Interviewer: How does a small helical binder cover a patch of hydrophobic strand residues while also satisfying the polar, charged loops around it? That is the problem posed by this site on a DUF4397 domain-containing protein from the Terrabacteria group.

The target sequence is: MIRKKKPNTMNMEQPEAVQTNRAYVRFVHLSPNAPSVDITLPNGPALFSDVTFEETTEYIEVRPATYTLQVRPARNTNQVVLSVPNVTLEPGKVYTVYAVGLLNEDPALSALYLEDGV

The starting minibinder, 67 residues long, is: DEEERRRARRLSRSEKEEIKEKLEKIKRKLEILVAANGNNEYLKKQRKPLYKLLRFLERIIERLESA

In silico complex, binder last:
């Protein structure tokens, strides 16, 4: 018969897959002149690594909280090209964070986040 | 400061044109989504952030044209 190693993944999908005590986030790189970037917490690991222009990451599961996200050139621990404070990710919700704009030019690199549907 | 300049990618004329075309395609898709907004309650809630993203794309396209 079938031995499914995958635990109850239907609880990880919309809406019942989205757990009420977790938040979900992905990142989209829309800055044409920026290099590949890592998205990190100030003192923590990269949440997303090596994201290139036009790339959309997979979703990750995080604790609901208000975060400061830092965008850094990939594998560069000494430079932050964008700091995004006050990113509030609520329990049971799914988000996409966009980095848009131009590095060192107008319109300047900025971040937006949107709650994803349903 | 020369090292700082090198960290931003220099875009050639052909790269700028290619990027403009890609951004215009994304912009058109978002415009269609926004135009359908009155028929979808989810899209109504996302209207303000979607317009902000569209405006950023427009400004980048304009910058690439003038540079």
């Amino acid at each position: 018969m079938i031995r499914k190693k995958k635990p109850n993944t239907m609880n990880m999908e919309q809406p019942e897959a989205v757990q009420t005590n977790r938040a979900y986030v992905r990142f989209v790189h829309l800055s044409p002149n920026a290099p590949s970037v890592d998205i990190t917490l100030p003192n923590g690991p990269a949440l997303f690594s090596d994201v290139t222009f036009e790339e959309t990451t997979e979703y990750i599961e995080v604790r609901p909280a208000t975060y400061t996200l830092q965008v850094r050139p990939a594998r560069n621990t000494n430079q932050v090209v964008l700091s995004v404070p006050n990113v509030t990710l609520e329990p049971g919700k799914v988000y996409t964070v966009y980095a848009v704009g131009l590095l060192n030019e107008d319109p300047a690199l900025s971040a937006l986040y949107l709650e994803d549907g349903v | 400061d020369e090292e700082e300049r090198r960290r931003a990618r220099r875009l050639s004329r052909s790269e700028k044109e290619e990027i403009k075309e890609k951004l215009e395609k994304i912009k058109r898709k978002l415009e269609i989504l926004v135009a359908a907004n009155g028929n979808n309650e989810y899209l109504k809630k996302q209207r303000k952030p979607l317009y902000k993203l569209l405006r950023f794309l427009e400004r980048i396209i304009e910058r690439l044209e003038s540079a």

Designer: It has two helices and some loops to work with. Every structure and outcome here is a computed prediction, unconfirmed by experiment.

Interviewer: What does Q46A do to the binder?

Designer: Predicted affinity falls. Gln46, in the second helix, hydrogen-bonds to the backbone of target Glu115, which alanine's methyl group cannot do. The candidate has no reliable pose, so blaming that bond is an inference.

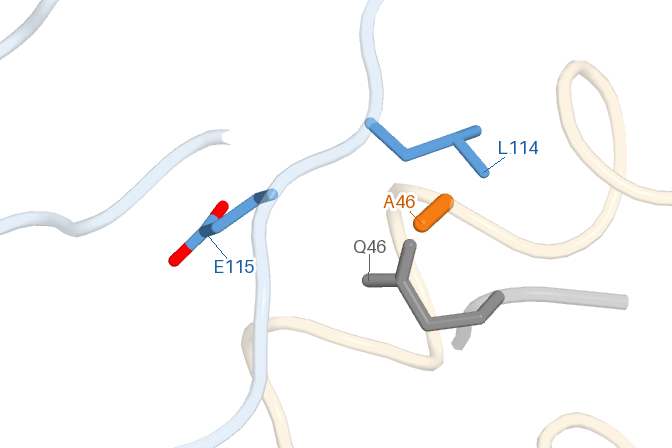
Q46A is shown beside target Leu114 and Glu115, with the old side chain gray, the new one orange and target residues blue. Here and below, any dashes link polar atoms that lie close in one sampled model; the description keeps to bonds found in a majority of the models.

Interviewer: And L50I, in the same helix?

Designer: Predicted affinity is about the same. Leu50 rests against target Leu114, and an equally large hydrophobic residue could plausibly do likewise, though the new pose is uncertain. The starting sequence remains the working design.

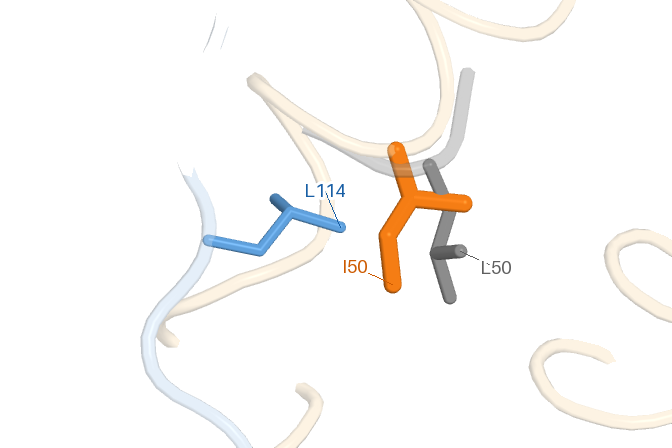
L50I is shown next to target Leu114.

Interviewer: What about L11E/P49R/R59Q/R63D together?

Designer: The candidate underperforms in silico and has no dependable pose. Originally, Leu11 touches target Asn33 and Pro49 touches target Leu114, while Arg59 and Arg63 form salt bridges with target Asp106 and Glu105. Removing positive charge and adding negative charge beside that acidic loop looks costly, but no edit can be singled out.

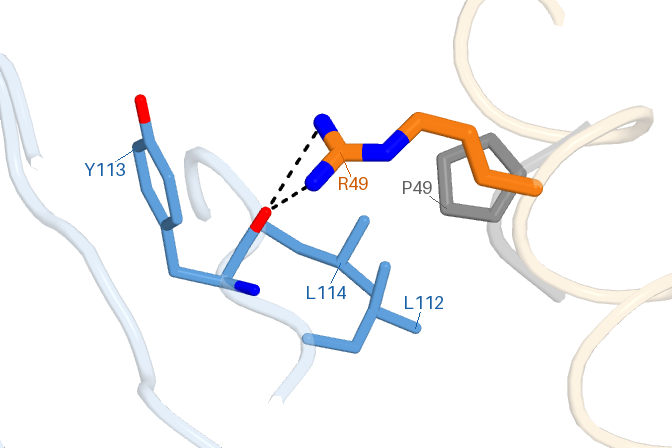
P49R is shown with target Leu112, Tyr113 and Leu114.

Interviewer: How does R9S fare?

Designer: It is predicted to be harmful. Arg9, in the binder's opening loop, lies along target Asn33, Ala34 and Pro35 and shares a backbone hydrogen bond with Asn33. Serine has the same backbone groups, so lost side-chain packing or altered loop shape may be responsible. The new placement is unresolved.

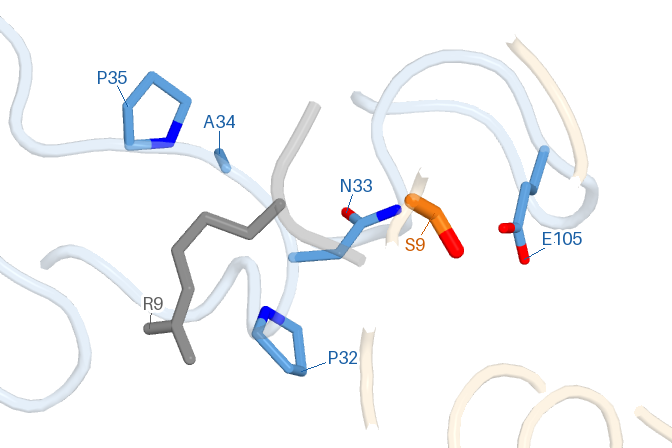
R9S is overlaid on the earlier pose, near target Pro32, Asn33, Ala34 and Pro35.

Interviewer: What happens with Q46H?

Designer: Predicted affinity is lower, with no trustworthy pose. Histidine can form hydrogen bonds, but its ring may not reach the backbone of target Glu115 the way glutamine's flexible amide does.

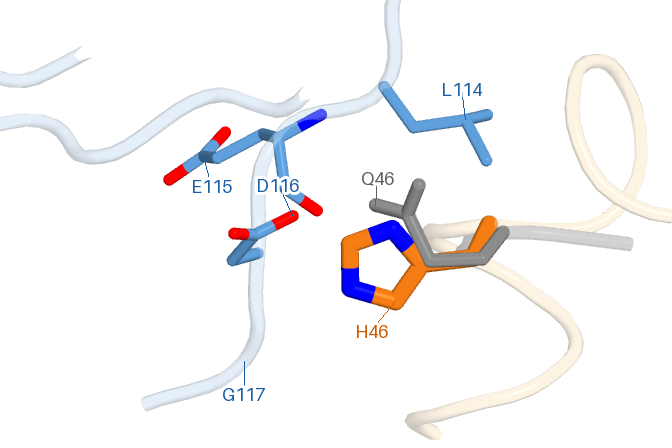
Q46H is overlaid on the earlier pose, beside target Leu114, Glu115 and Asp116.

Interviewer: And L53S?

Designer: That candidate is predicted to bind more weakly. Leu53, in the second helix, sits on the strand patch formed by target Tyr98, Val100 and Leu112. A small polar serine probably leaves this greasy surface poorly covered, although no clear pose emerges to confirm it.

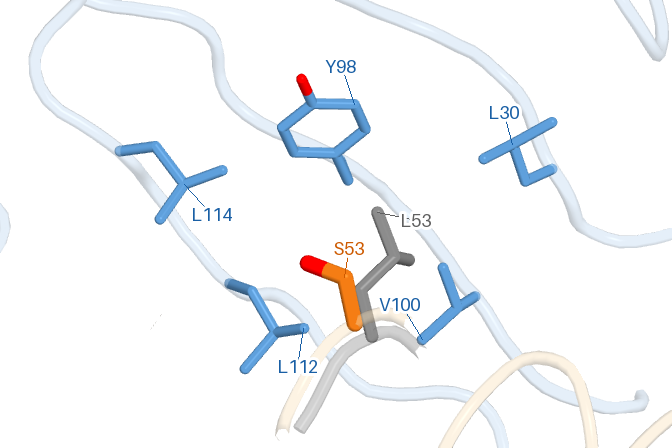
L53S is overlaid on the earlier pose, among target Tyr98, Val100 and Leu112.

Interviewer: What comes of L11M/Y42K?

Designer: The pair is predicted to be harmless but is not kept. Leu11 contacts target Asn33. Tyr42, in the loop between the helices, hydrogen-bonds to the backbone of target Glu115 and Gly117 and leans on Asp116 and Gly117. Those contacts may be dispensable, but with the new pose uncertain, compensation remains possible.

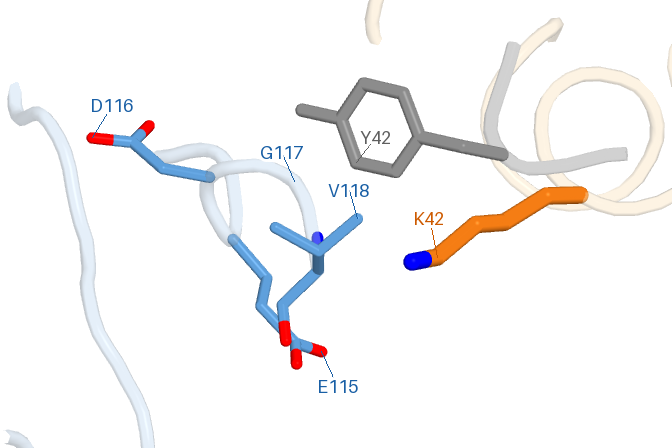
Y42K is overlaid on the earlier pose, near target Glu115, Asp116, Gly117 and Val118.

Interviewer: How about R7M/Q46Y?

Designer: Predicted affinity falls, and the pose is unreliable. Arg7 only grazes target Pro35, Gln79 and Leu103, whereas Gln46 supplies the bond to the Glu115 backbone. The alanine and histidine results make position 46 the likelier cause, though this pair cannot prove it.

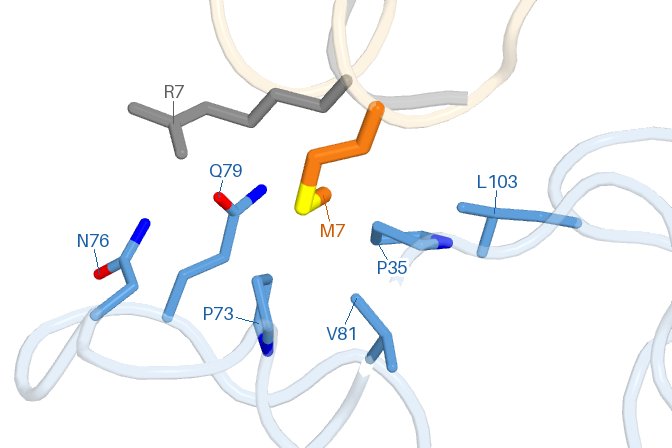
R7M is shown near target Pro35, Gln79 and Leu103.

Interviewer: What does K52R/F56I do?

Designer: It outperforms in silico and becomes the working design. In the second helix, Lys52 lies against target Leu112, while Arg52 only brushes Ser110, Ala111 and Leu112. Ile56 keeps phenylalanine's contacts with target Val100 and Pro107 but loses Ser110. Elsewhere, binder Tyr42 trades target Asp116 for Val118, and binder Arg63 stops packing against Asp106. A smaller hydrophobe may seat the helix better, but the contacts neither explain the gain nor separate the edits.

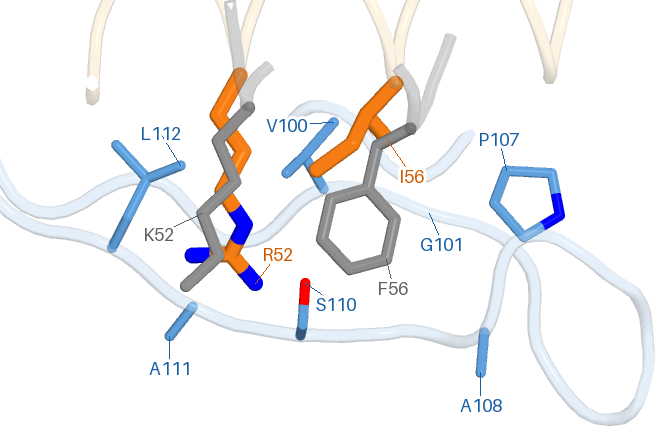
F56I and K52R are shown with target Val100, Pro107, Ser110 and Leu112.

Interviewer: Then what about I56Q?

Designer: It is predicted to be harmful. Target Val100 and Pro107 offer hydrocarbon surfaces that suit isoleucine or phenylalanine. Glutamine would presumably bury a polar amide there without a partner, though its placement is uncertain. Ile56 stays.

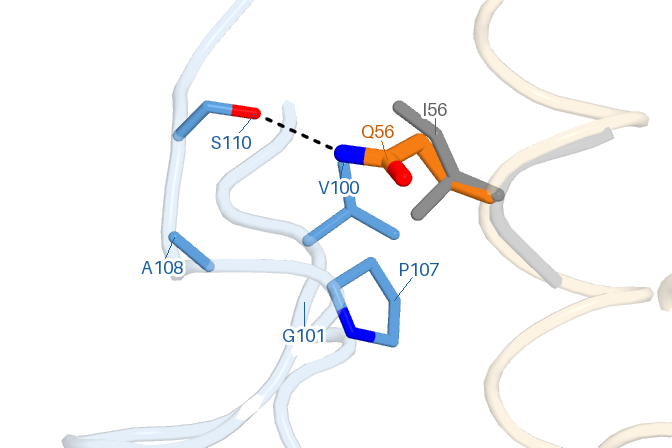
I56Q is shown beside target Val100 and Pro107.

Interviewer: And P49K?

Designer: Predicted affinity rises sharply, and this becomes the working design. Like proline, Lys49 contacts target Leu114, but it adds a hydrogen bond to the backbone of Tyr113. Removing proline may also steady the second helix. Elsewhere, binder Arg9 bonds to the target's Pro32 backbone, binder Ile26 meets target Leu30, and binder Leu33 meets target Met12. The earlier P49R came with other edits, so it says little about positive charge here.

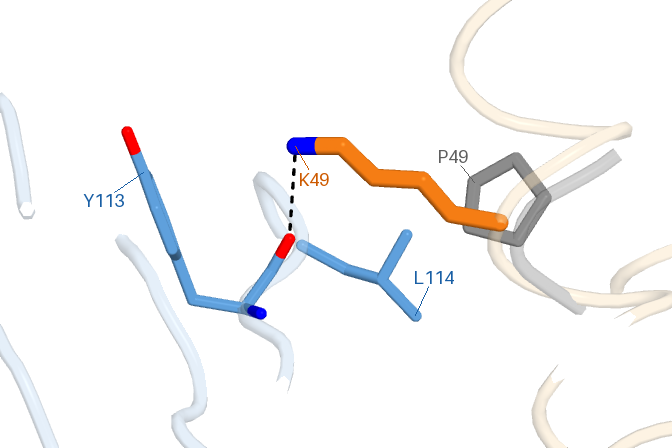
P49K is shown with target Tyr113 and Leu114.

Interviewer: How does L50I behave in this background?

Designer: Predicted affinity is essentially unchanged, so Leu50 stays. Isoleucine rests on target Leu114 just as leucine does, suggesting that either branching pattern fits.

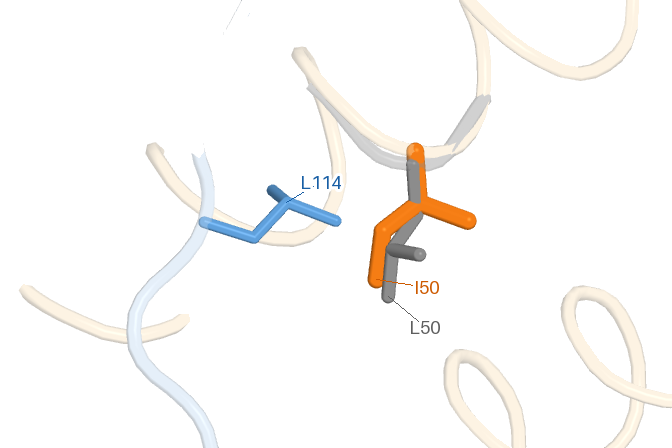
L50I is shown against target Leu114.

Interviewer: What about L30F, in the binder's first helix?

Designer: It is predicted to be neutral and is not adopted. The binder's Leu30 hardly reaches target Tyr98, while Phe30 packs against it and against target Met10, which binder Ile26 now also touches. The extra contact brings no evident benefit.

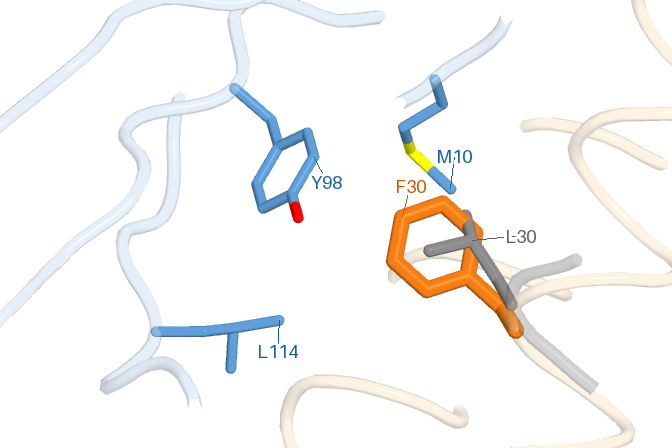
L30F is shown with target Met10, Tyr98 and Leu114.

Interviewer: What happens with R5T/R9A/I19L/L43I?

Designer: Predicted affinity is far lower, with no dependable pose. In the working design, Arg5 skims target Gln79, Arg9 bonds to Pro32 and Asn33, Ile19 in the first helix covers Pro32 and Phe53, and Leu43 touches Val118. Shortening Arg9 echoes R9S, but even the conservative swaps could disturb packing, so the blame cannot be assigned.

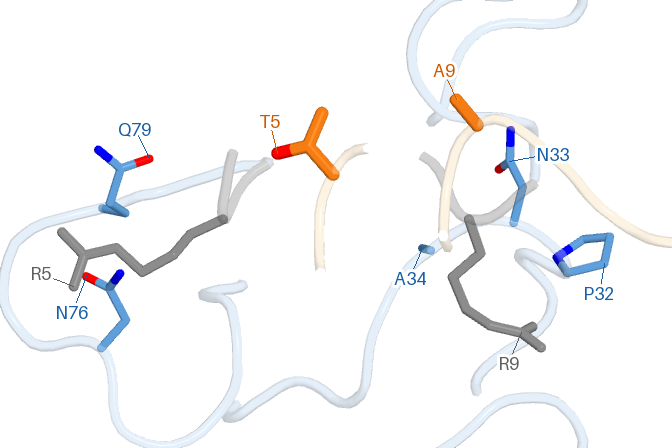
R9A and R5T are overlaid on the earlier pose, near target Pro32, Asn33 and Gln79.

Interviewer: And K22H?

Designer: The candidate underperforms in silico. Lys22, in the first helix, forms a salt bridge with target Glu54. Histidine, shorter and mostly uncharged, keeps the contact but loses the bridge, which probably explains the drop. A new contact between binder Leu11 and target Pro32 does not make up for it.

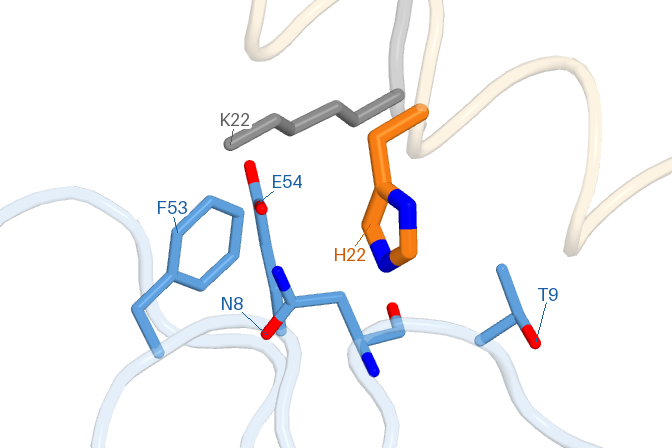
K22H is shown beside target Phe53 and Glu54.

Interviewer: What does A8I/L30F give?

Designer: It is predicted to bind more tightly and becomes the working design. Ala8 touches target Leu103, whereas Ile8 packs against Leu102 and Glu105 and hydrogen-bonds to Glu105 through its backbone. Phe30 meets target Tyr98. The opening loop also rearranges: Arg9 releases target Pro32 and Asn33, Arg6 engages Asn33 and Pro35, and Arg7 bonds to the Asn104 backbone. Since L30F alone is neutral, A8I probably drives the gain, perhaps with help from Phe30.

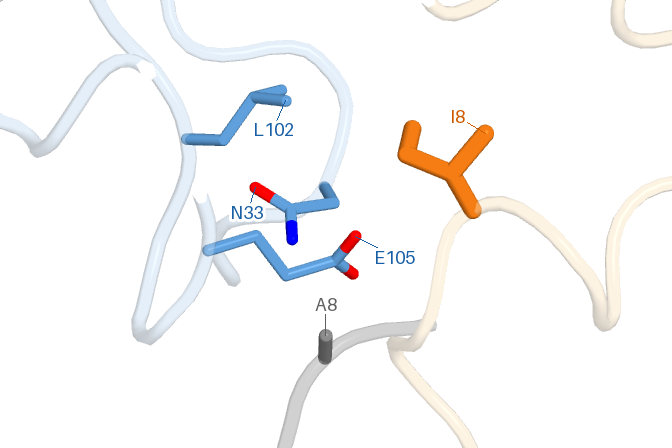
A8I is shown near target Asn33, Leu102 and Glu105, with the old binder overlaid on the new pose.

Interviewer: How does I8A/R59L fare?

Designer: Predicted affinity falls, so the pair is dropped. Ala8 returns to target Leu103, Arg9 regains Asn33, and Arg6 and Arg7 lose their new contacts. Leu59 still touches target Pro107 but cannot keep the salt bridge with Asp106, although binder Leu53 gains contact with Val100. The loop's reversal supports a role for Ile8, but either edit could account for the decline.

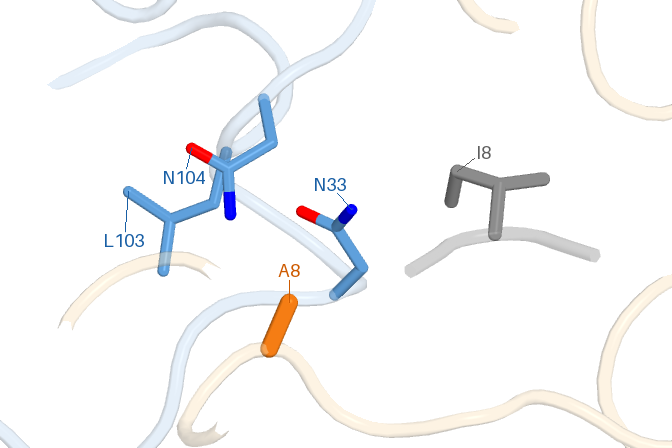
I8A is shown near target Asn33, Leu103 and Asn104, with the old binder overlaid on the new pose.

Interviewer: What about R5G/R10N/L33R/L50I?

Designer: The combination is predicted to be helpful and is carried forward. Binder Leu33, in the first helix, has no stable target contact by now, but Arg33 lies along target Leu114 and hydrogen-bonds to the Glu115 backbone. Ile50 stays on Leu114. Gly5 grazes the target's Asn33 loop and Leu103, where Arg5 has no lasting contact, and position 10 remains unengaged. Binder Arg6 adds a backbone-to-backbone bond with target Asn33 but leaves Pro35. Arg33 is a plausible contributor, though nothing isolates it.

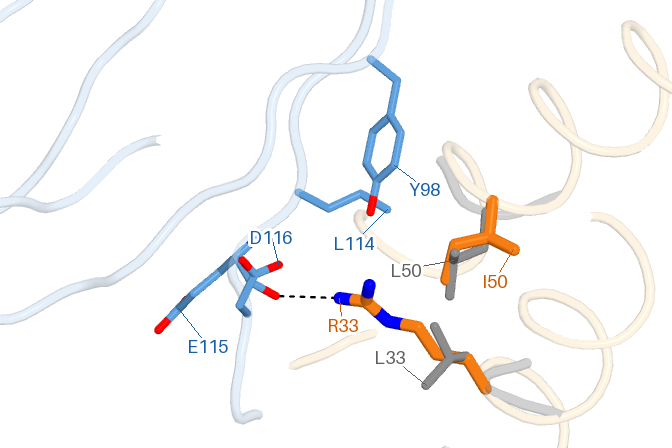
L33R and L50I are shown with target Tyr98, Leu114, Glu115 and Asp116.

Interviewer: And E2Y/Y42H?

Designer: Predicted affinity holds about level, so the working design stands. Tyr2 just brushes target Asn76, where Glu2 has no stable contact. His42 gives up tyrosine's hydrogen bond to target Glu115 and its packing on Val118. As with Y42K, position 42 appears tolerant, though both edits come with a companion.

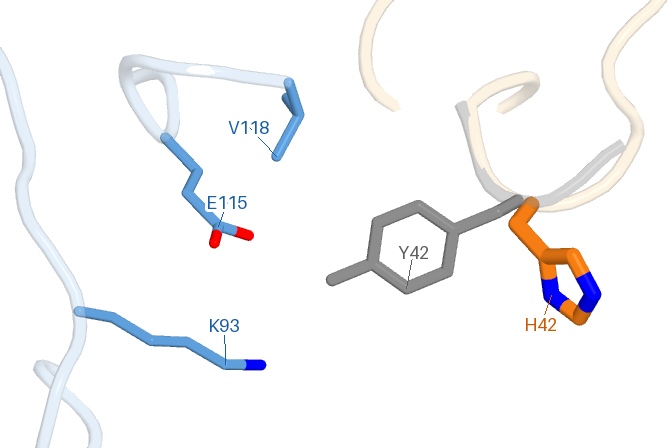
Y42H is shown near target Lys93, Glu115 and Val118.

Interviewer: Which design comes out best overall?

Designer: The one carrying R5G/A8I/R10N/L30F/L33R/P49K/L50I/K52R/F56I. Its predicted affinity is far higher than the starting design's, and its interface is confidently modelled.

Its sequence is: DEEEGRRIRNLSRSEKEEIKEKLEKIKRKFEIRVAANGNNEYLKKQRKKIYRLLRILERIIERLESA

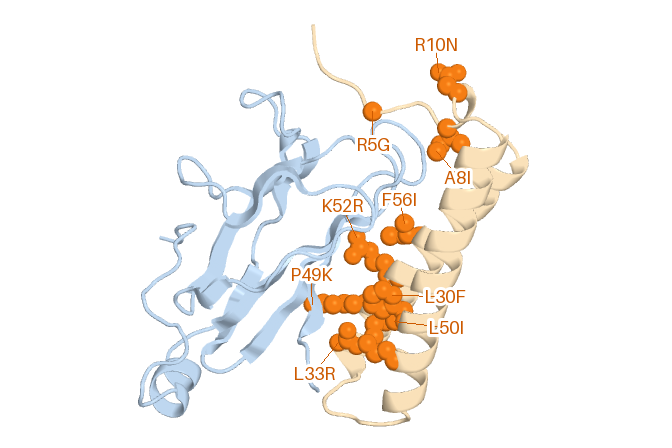
The whole final complex is shown with the target pale blue, the binder pale orange and side chains that differ from the start as orange spheres.

Interviewer: So what does this target want from a binder?

Designer: The predictions favor a hydrophobic center. Binder Leu53, Ile56, Leu57 and Ile60 cover target Tyr98, Val100, Leu112 and Pro107, with leucine or isoleucine at position 50 against Leu114. Binder Ile19 and Leu23 cover target Phe53, and Ile8 appears to anchor the opening loop at target Leu102 and Glu105.

Around that center, they favor long, flexible hydrogen-bond donors reaching the target's backbone: Lys49 to Tyr113, and Gln46 and probably Arg33 to Glu115. Positive side chains suit the acidic rim, with binder Lys22 at target Glu54 and, less cleanly tested, Arg59 and Arg63 at target Asp106 and Glu105.

They disfavor polar residues at binder positions 53 and 56, proline at 49, replacing Gln46, giving up the Lys22 salt bridge, and shortening Arg9 while it holds the target's Asn33 loop. Position 42 seems to leave room for variation.